# Fitting a nanobody to a helix and strand of a nucleotidyltransferase family protein

A surface that mixes exposed leucines with polar side chains and strand backbone poses a double problem: a binder must cover the nonpolar groups while replacing the hydrogen bonds that the polar ones make with water. Here that surface belongs to a nucleotidyltransferase family protein from a Chloroflexota bacterium, and the binder is a nanobody. All structures and binding outcomes below are computed, not measured.

Target sequence: MLAAVILAAGGSSRMGRPKQLLKFRGTSLLRRAIDTAQAVPTDQVIVVLGHAADQLLLECQPTNATVVLNDQWMEGVSTSLRGGLAAVSSEARGVFIYPADMPLVTPEALRELAHRQWVSGRPAAMTEAGGVRGVPVFITRSLFPALMIQEGDVGGAQYLRAHPESVEAVHFNDPDLVRDVDRPEDYARLLELDPDAEFA

Starting nanobody: QVQLQESGGGLVQAGGSLRLSCAASGSNFSIYNGGWYRQAPGKQRELVAAILSDGSLFYANSVKGRFTISRDNAANTVYLQMNSLKPEDTAVYYCNVLARISRGLLKIYWGQGTQVTVSS

In silico complex, binder last:
Amino acid sequence: MLAAVILAAGGSSRMGRPKQLLKFRGTSLLRRAIDTAQAVPTDQVIVVLGHAADQLLLECQPTNATVVLNDQWMEGVSTSLRGGLAAVSSEARGVFIYPADMPLVTPEALRELAHRQWVSGRPAAMTEAGGVRGVPVFITRSLFPALMIQEGDVGGAQYLRAHPESVEAVHFNDPDLVRDVDRPEDYARLLELDPDAEFA
Amino acid sequence: QVQLQESGGGLVQAGGSLRLSCAASGSNFSIYNGGWYRQAPGKQRELVAAILSDGSLFYANSVKGRFTISRDNAANTVYLQMNSLKPEDTAVYYCNVLARISRGLLKIYWGQGTQVTVSS
């Protein structure tokens, strides 16, 4: 059994509106993240919301996701990670963790992370793309206690970078895989990949 | 576990009215959001109306002014009053509830659907 924790609690102050609701190829960034997790497949999709949760709940409502409301989201990503991990089924051997603002993450990339973790026998796998190690990550249950006690802005990727002996680094040639959307210019660049964007 | 029971569907002439009900039952839950979705043959399921935890209401443009969503928290029931029905409103209507299971934990539940058929 595999789970996914989608981190979508962060504010969108640089965007002026909830970035999780922005559209790419006809689908919101949040819904794309949920669909990607389902297509791996995963047995449980968990969405962690905080900022603008009521608007984002409408986007989650037509799905089968479990939703975690994190009212401490301003205190750092560790609070969202803790909330997400606490909701993971006791039957799941591991969890994918990635933010909703990475719309180009694919089910194939997630499958590769889980596969490489299994083959290596290390407790985690971590994406390496665009010269950066980070999310998405795949974390086995053995690491949950260590992640549950982190504070502030320490997320899954930051913890794993500090513990490279526990991590299978998985290289992907396409740097777009880990492209995030944080500013309007990031979204504008994303839309260059969307054949339908000029009509919205 | 939360279970949803829809009722109130059926056959009605154009211009008529129906009231759909969705009763949620189970232990240790409360309704956070309620919603009604519909799916016509060969089409994708679409949002018709939603009622949020703060009382905010949302309607599809095609039903504004004709449909009213409401809820009775004491009865754990969500309603959809459908007036001035048109043949294009013909669909299976699904109740959907975002239920609070514990502090900060919400789960989504779907009803089995109720057929609404509007004849001309």
């Amino acid at each position: 059994m595999l789970a996914a924790v989608i981190l979508a609690a962060g504010g969108s102050s640089r965007m002026g509106r909830p970035k999780q609701l922005l559209k790419f190829r006809g689908t919101s960034l949040l819904r794309r993240a949920i669909d990607t997790a389902q297509a791996v497949p995963t047995d449980q999709v968990i969405v962690v919301l905080g900022h603008a949760a009521d608007q984002l709940l409408l986007e989650c409502q037509p799905t089968n996701a479990t939703v975690v409301l994190n009212d401490q989201w301003m205190e750092g990503v560790s609070t969202s990670l803790r909330g997400g991990l606490a909701a993971v089924s006791s039957e799941a051997r591991g969890v994918f963790i990635y933010p909703a603002d990475m719309p180009l993450v694919t089910p194939e990339a997630l499958r590769e992370l889980a596969h490489r973790q299994w083959v290596s026998g290390r407790p985690a796998a971590m994406t390496e793309a665009g010269g950066v190690r980070g999310v998405p990550v795949f974390i086995t249950r053995s690491l949950f206690p260590a992640l549950m006690i982190q504070e502030g802005d320490v997320g899954g990727a930051q913890y794993l970078r500090a513990h490279p002996e526990s991590v299978e680094a998985v290289h992907f040639n396409d740097p777009d895989l880990v492209r995030d959307v944080d500013r309007p210019e990031d979204y504008a660049r994303l839309l260059e990949l969307d054949p339908d964007a000029e009509f919205a | 576990q939360v279970q949803l029971q829809e009722s109130g569907g059926g056959l009605v002439q154009a211009g008529g009215s129906l009231r759909l009900s969705c009763a949620a039952s189970g232990s240790n839950f409360s309704i956070y959001n309620g919603g009604w979705y519909r799916q016509a043959p060969g089409k994708q399921r679409e949002l018709v109306a939603a009622i949020l935890s703060d009382g905010s209401l949302f309607y599809a443009n095609s039903v504004k002014g004709r449909f009213t969503i409401s809820r009775d928290n004491a009865a754990n029931t969500v309603y959809l009053q459908m007036n001035s029905l048109k043949p294009e409103d013909t669909a299976v209507y699904y109740c959907n509830v975002l239920a609070r299971i514990s502090r900060g934990l919400l789960k989504i539940y779907w009803g089995q659907g109720t057929q609404v058929t509007v004849s001309s």

Residues are numbered sequentially along each chain, not by an antibody scheme. The target presents a helix bearing Asp54, Leu57, Leu58 and Gln61, then a loop, then a strand from Thr66 to Leu69. The nanobody's CDR1 and CDR2 meet the helix, while CDR3 reaches both helix and strand. Each mutant is made from the best design so far and compared with it.

## 1. Asn96→Gln + Leu106→Phe

This mutant ranks far worse and is set aside. In CDR3, Asn96 hydrogen-bonds to the target's Gln61, including its backbone, while Leu106 packs against target Leu57, Val67 and Leu69. Both replacements are larger and could crowd these contacts, but the mutant has no reliable modelled pose, and their effects cannot be separated.

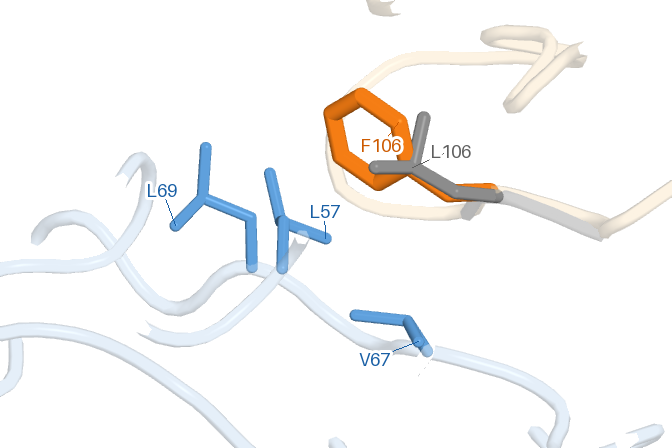
Leu106→Phe beside target Leu57, Val67 and Leu69, with the old side chain gray, the new one orange and the target's residues blue. In every panel, a dashed line is a polar contact in that particular model; the text counts only contacts that most of the models share.

## 2. Leu57→Thr

The mutation is predicted to impair binding severely and is not kept. The nanobody's own Leu57, in CDR2, makes no steady contact with the target, yet the mutant cannot be placed with confidence. The contacts do not explain this result.

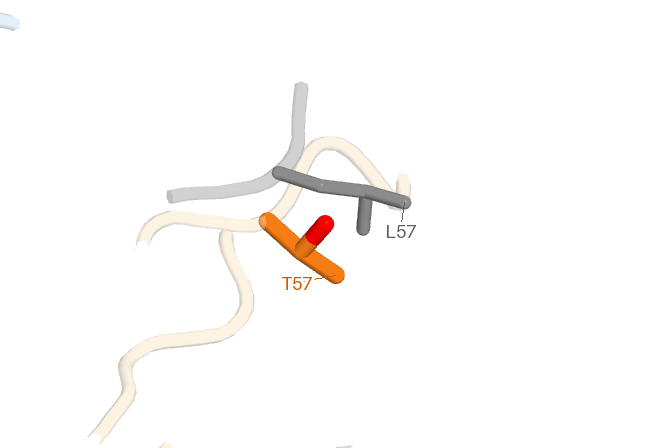
Leu57→Thr in the nanobody, with no target residue close enough to draw.

## 3. Gly34→Ala + Gly104→Arg

The pair is predicted to be neutral, so the starting design stays. In CDR1, Ala34 only grazes target Gln61, as glycine does. In CDR3, Arg104 keeps the backbone hydrogen bond to target Leu69 and adds a salt bridge to Asp71, while nanobody Tyr32 gains a hydrogen bond to target Asp54. Such polar gains may barely repay the cost of displacing water.

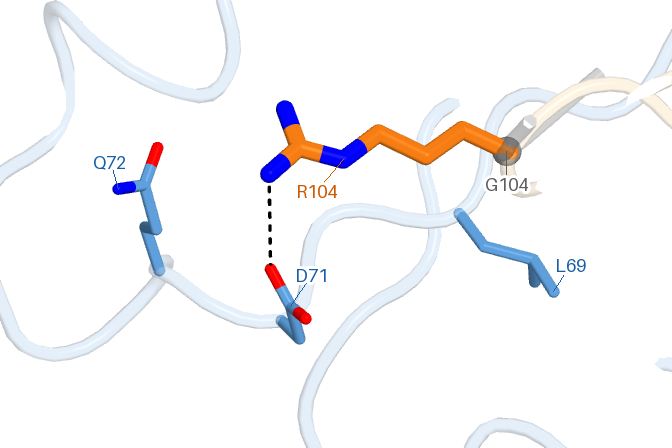
Gly104→Arg beside target Leu69, Asp71 and Gln72.

## 4. Leu105→His

This mutant ranks far worse and is discarded. Leu105, in CDR3, only brushes target Thr66, Val67, Val68 and Ala87. A polar ring may suit these mostly nonpolar neighbours poorly, although no dependable pose emerges to confirm that.

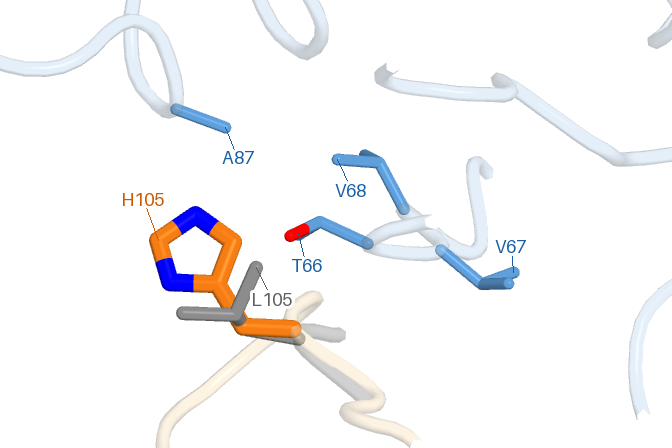
Leu105→His, laid onto the earlier design's pose, beside target Thr66, Val67, Val68 and Ala87.

## 5. Asn96→Gly

Removing this side chain is predicted to be strongly deleterious, and Asn96 stays. Glycine has no amide side chain with which to hydrogen-bond to target Gln61, and the modelled pose becomes uncertain. This single mutation suggests that the polar pairing helps anchor the nanobody.

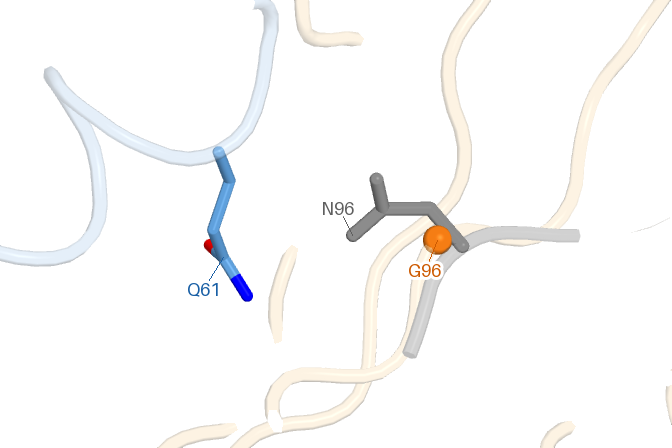
Asn96→Gly beside target Gln61.

## 6. Ser53→Asn + Gly104→Asn

Together these mutations are predicted to improve binding, and the mutant becomes the best design so far. Position 53, in CDR2, has no steady target contact before or after, and Asn104 retains the backbone bond to target Leu69. The gains lie elsewhere: nanobody Tyr32 hydrogen-bonds to target Asp54, and Leu105 packs against target Thr66. The loops may settle differently, but neither mutation can be credited alone.

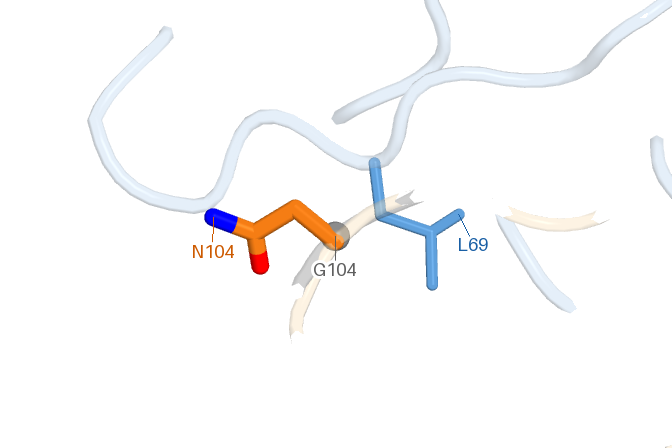
Gly104→Asn beside target Leu69.

## 7. Leu106→Asp + Lys107→Gln

This pair is predicted to diminish binding sharply and is dropped. Aspartate brings a charge to the position covering target Leu57, Val67 and Leu69, whereas neighbouring Lys107 makes only marginal contact with target Thr66. Burying a carboxylate is the likelier problem, though the mutations are not separated and the pose is unreliable.

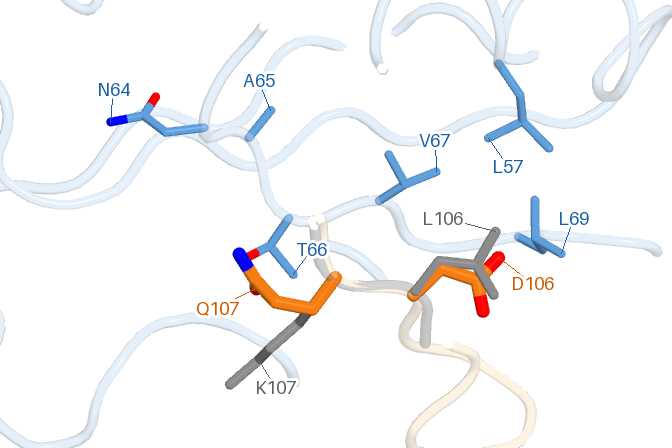
Leu106→Asp + Lys107→Gln, laid onto the earlier design's pose, beside target Leu57, Thr66, Val67 and Leu69.

## 8. Gly35→Gln + Asn104→Phe

The mutant ranks worse and is not carried forward. In CDR1, Gln35 hydrogen-bonds to and packs against target Gln61, which glycine scarcely reaches, and nanobody Leu98 also gains packing there. Phe104 keeps the backbone bond to target Leu69 and adds packing against it. These gains do not account for the decline; the extra bulk may introduce strain.

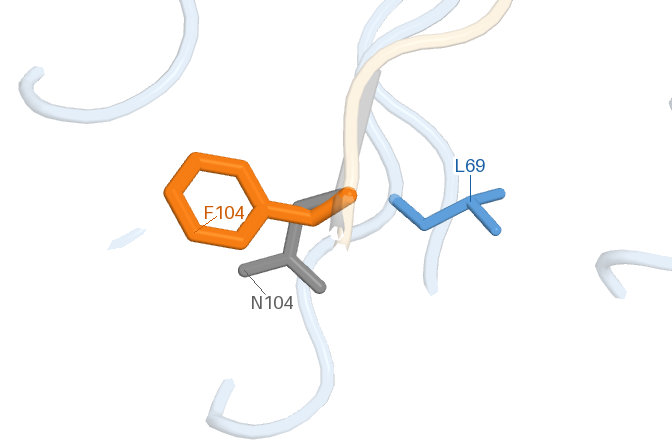
Asn104→Phe beside target Leu69.

## 9. Gly35→Tyr + Leu106→Gly

The combination is predicted to be strongly deleterious and is rejected. Tyr35 introduces a large ring near target Gln61, while Gly106 removes the side chain covering target Leu57, Val67 and Leu69. Either crowding or a cavity could explain why no convincing pose is found.

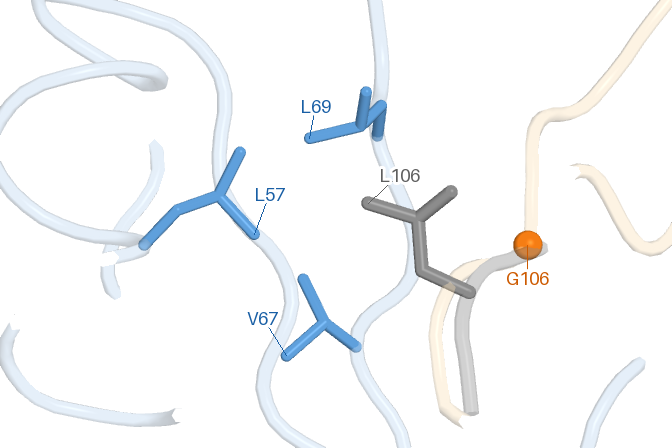
Leu106→Gly beside target Leu57, Val67 and Leu69.

## 10. Leu106→His + Ile108→His

This mutant ranks far worse, leaving the best design so far unchanged. Ile108, in CDR3, packs against target Cys60, Gln61, Thr63 and Ala65, beside the patch covered by Leu106. Flat, polar imidazoles probably substitute poorly for these branched hydrocarbons, but the complex is too uncertain to show which matters more.

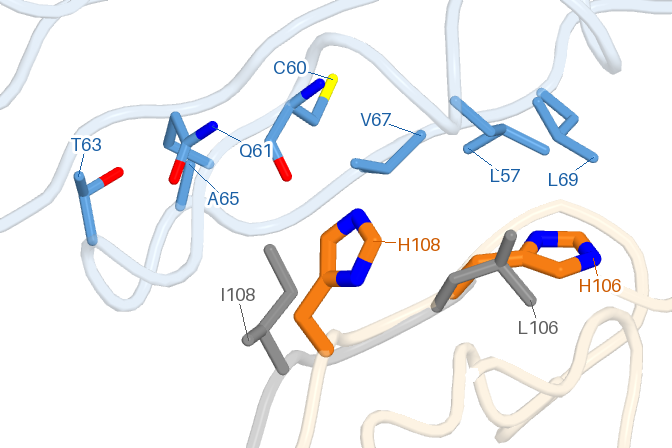
Leu106→His + Ile108→His beside target Leu57, Cys60, Gln61, Thr63, Ala65, Val67 and Leu69.

## 11. Leu98→Val

This mutation is predicted to boost binding and joins Asn53 and Asn104 in the best design so far. In CDR3, Leu98 packs against target Leu57; valine preserves that contact and also packs against Gln61. Its shorter, β-branched side chain may fit more snugly against the helix.

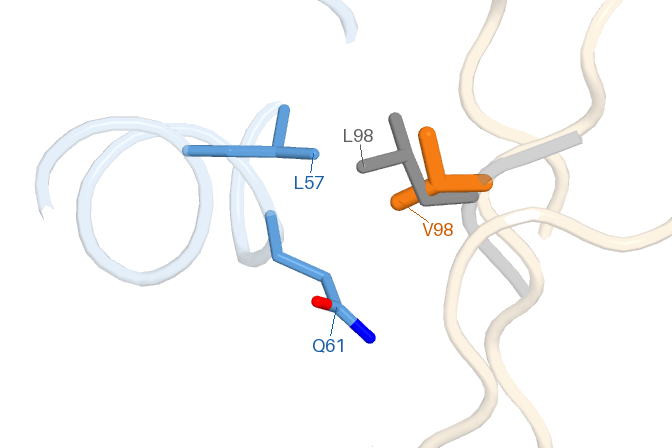
Leu98→Val beside target Leu57 and Gln61.

## 12. Leu106→Asn

Asparagine here is predicted to impair binding greatly, so leucine stays. Asn106 preserves the backbone hydrogen bond to target Val67 and packing against Val67 and Leu69, but loses contact with target Leu57. Similar size is apparently insufficient: the position seems to need a nonpolar group that spans strand and helix.

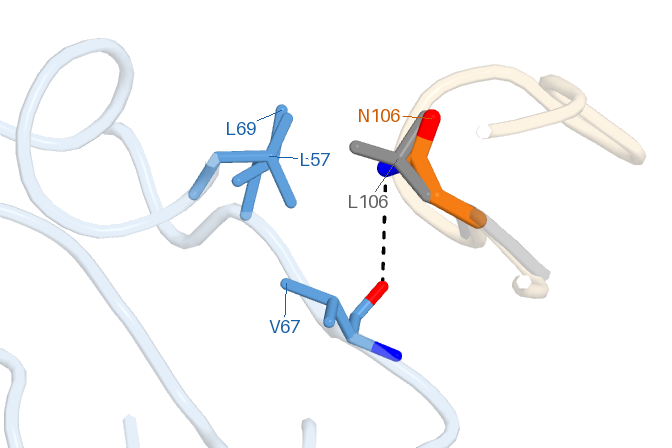
Leu106→Asn beside target Leu57, Val67 and Leu69.

## 13. Ile108→Val

The mutant ranks far worse and is discarded. Isoleucine packs against target Cys60, Gln61 and Thr63, but valine, one carbon smaller, retains only Gln61. Nanobody Trp110, in the framework, also loses its hydrogen bond to target Asn64. Isoleucine's extra reach probably helps seat this edge of the interface.

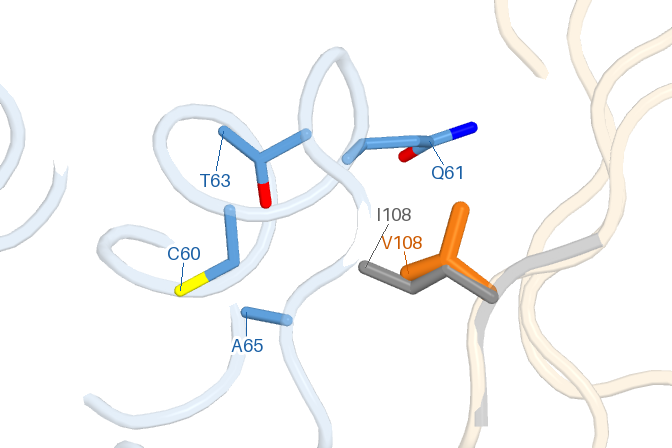
Ile108→Val beside target Cys60, Gln61, Thr63 and Ala65.

## 14. Asn33→Val

A large predicted loss of binding follows, and Asn33 is retained. This CDR1 residue hydrogen-bonds to target Gln61, whereas valine merely brushes target Leu58. Nanobody Asn96 also loses its hydrogen bonds to Gln61. Framework Tyr37 trades packing on target Pro62 for contacts with Leu58 and Gln61, and nanobody Ala50 now packs against Leu58. The two asparagines appear to form a network that these new contacts cannot replace.

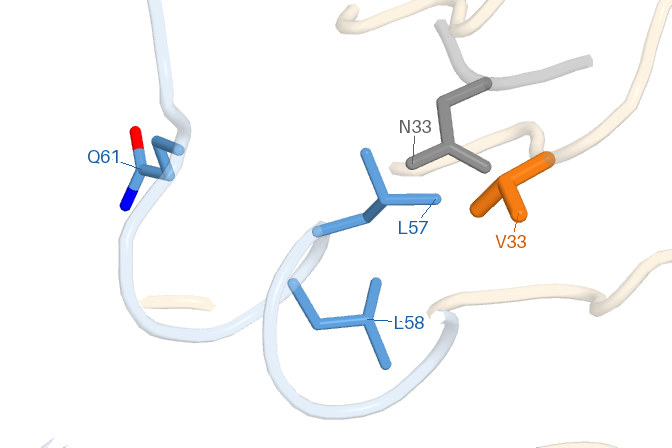
Asn33→Val beside target Leu57, Leu58 and Gln61.

## 15. Leu57→Thr + Asn104→Gly

This pair is predicted to be neutral and is not adopted. Nanobody position 57 still has no steady target contact. Gly104 keeps the backbone bond to target Leu69, which needs no side chain, although Leu105 loses its packing against target Thr66. Thr57 is tolerated in this setting, so its effect in mutant 2 does not generalize.

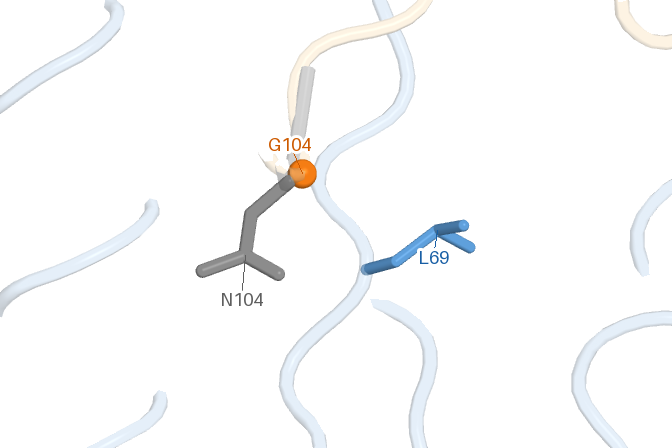
Asn104→Gly beside target Leu69.

## 16. Leu106→Met

Methionine is predicted to diminish binding, though less drastically than asparagine, and is not kept. It maintains the backbone bond to target Val67 and packs against target Leu57 and Leu69, but no longer packs against Val67. Branched leucine seems to fill this patch better than an unbranched nonpolar chain.

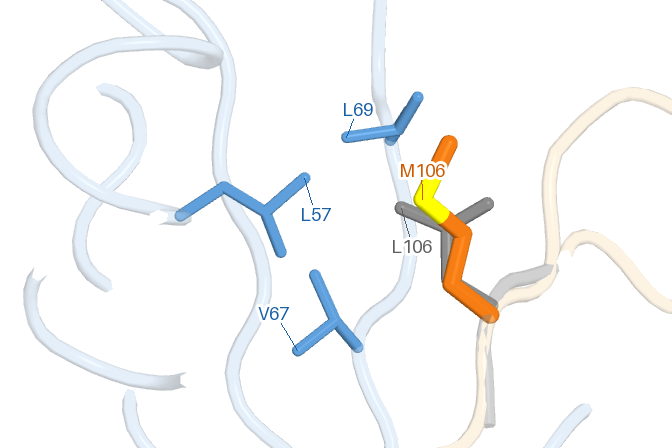
Leu106→Met beside target Leu57, Val67 and Leu69.

## 17. Leu57→Thr + Phe58→Ile

These CDR2 mutations are predicted to be beneficial, and both enter the best design so far. Nanobody Phe58 has only slight contact with target Leu58 by this stage, whereas Ile58 packs against it. Thr57 still makes no steady contact. Closer aliphatic packing is a plausible explanation, although Ile58 is never tested alone.

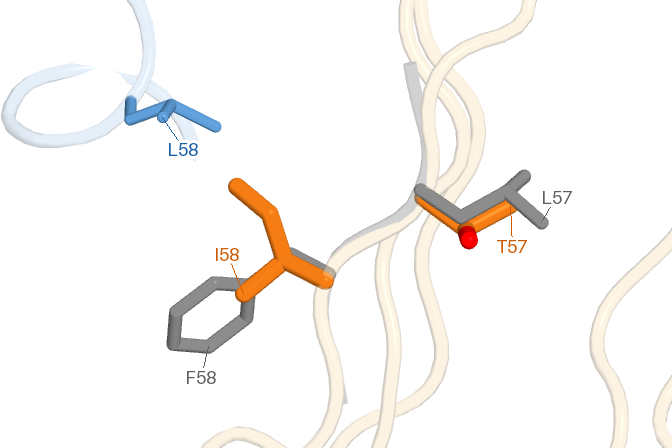
Leu57→Thr + Phe58→Ile in the nanobody, beside target Leu58.

## 18. Arg100→Tyr + Asn104→Trp

This mutant ranks far worse and is set aside. In CDR3, Tyr100 only grazes target Leu69, as arginine does. Trp104 keeps the backbone bond and adds packing against Leu69, but nanobody Tyr32 loses its packing against target Asp54. The rings may disturb neighbouring loops, though the contacts do not explain so large a decline.

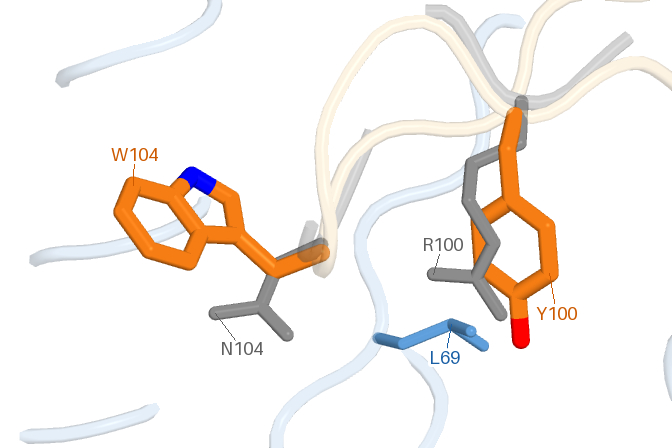
Arg100→Tyr + Asn104→Trp beside target Leu69.

## The final design

Mutant 17 is the best overall, carrying Ser53→Asn + Leu57→Thr + Phe58→Ile + Leu98→Val + Gly104→Asn. It ranks far better than the starting nanobody, and its interface is predicted with confidence.

Final sequence: QVQLQESGGGLVQAGGSLRLSCAASGSNFSIYNGGWYRQAPGKQRELVAAILNDGSTIYANSVKGRFTISRDNAANTVYLQMNSLKPEDTAVYYCNVVARISRNLLKIYWGQGTQVTVSS

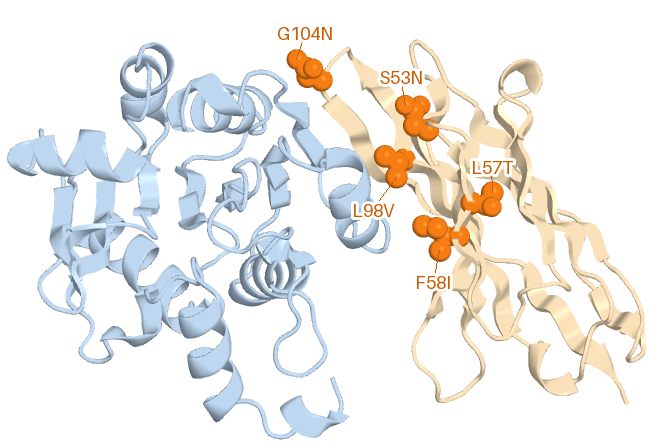
The final complex, with the target pale blue, the nanobody pale orange and side chains that differ from the start shown as orange spheres.

## What this target wants from a binder

The predictions favor a hydrogen-bonding network around target Gln61, supplied by nanobody Asn33 and Asn96 and joined by the Gly34 backbone. Around it they favor closely fitted aliphatic side chains: Leu106 across target Leu57, Val67 and Leu69; Ile108 against Cys60, Gln61 and Thr63; and Val98 against the helix. Leu105 beside target Thr66 is also worth keeping, as is Ile58 against target Leu58, on less direct evidence.

Nanobody positions 104 and 106 pair with the target strand through their backbones, and Arg103 forms a salt bridge with target Asp71. Nanobody Tyr32 covers target Asp54, Leu57 and Leu69, while Tyr37 and Trp110 pack against target Pro62, although none of these side chains is varied here.

The predictions disfavor removing the amides at 33 and 96, placing polar groups at 105 or 106, and shortening Ile108. Bulky residues at 35 and aromatic ones at 104 also warrant caution, though they appear only in paired mutations. At this site, the modelled fit of a side chain seems to matter more than the extra surface it touches.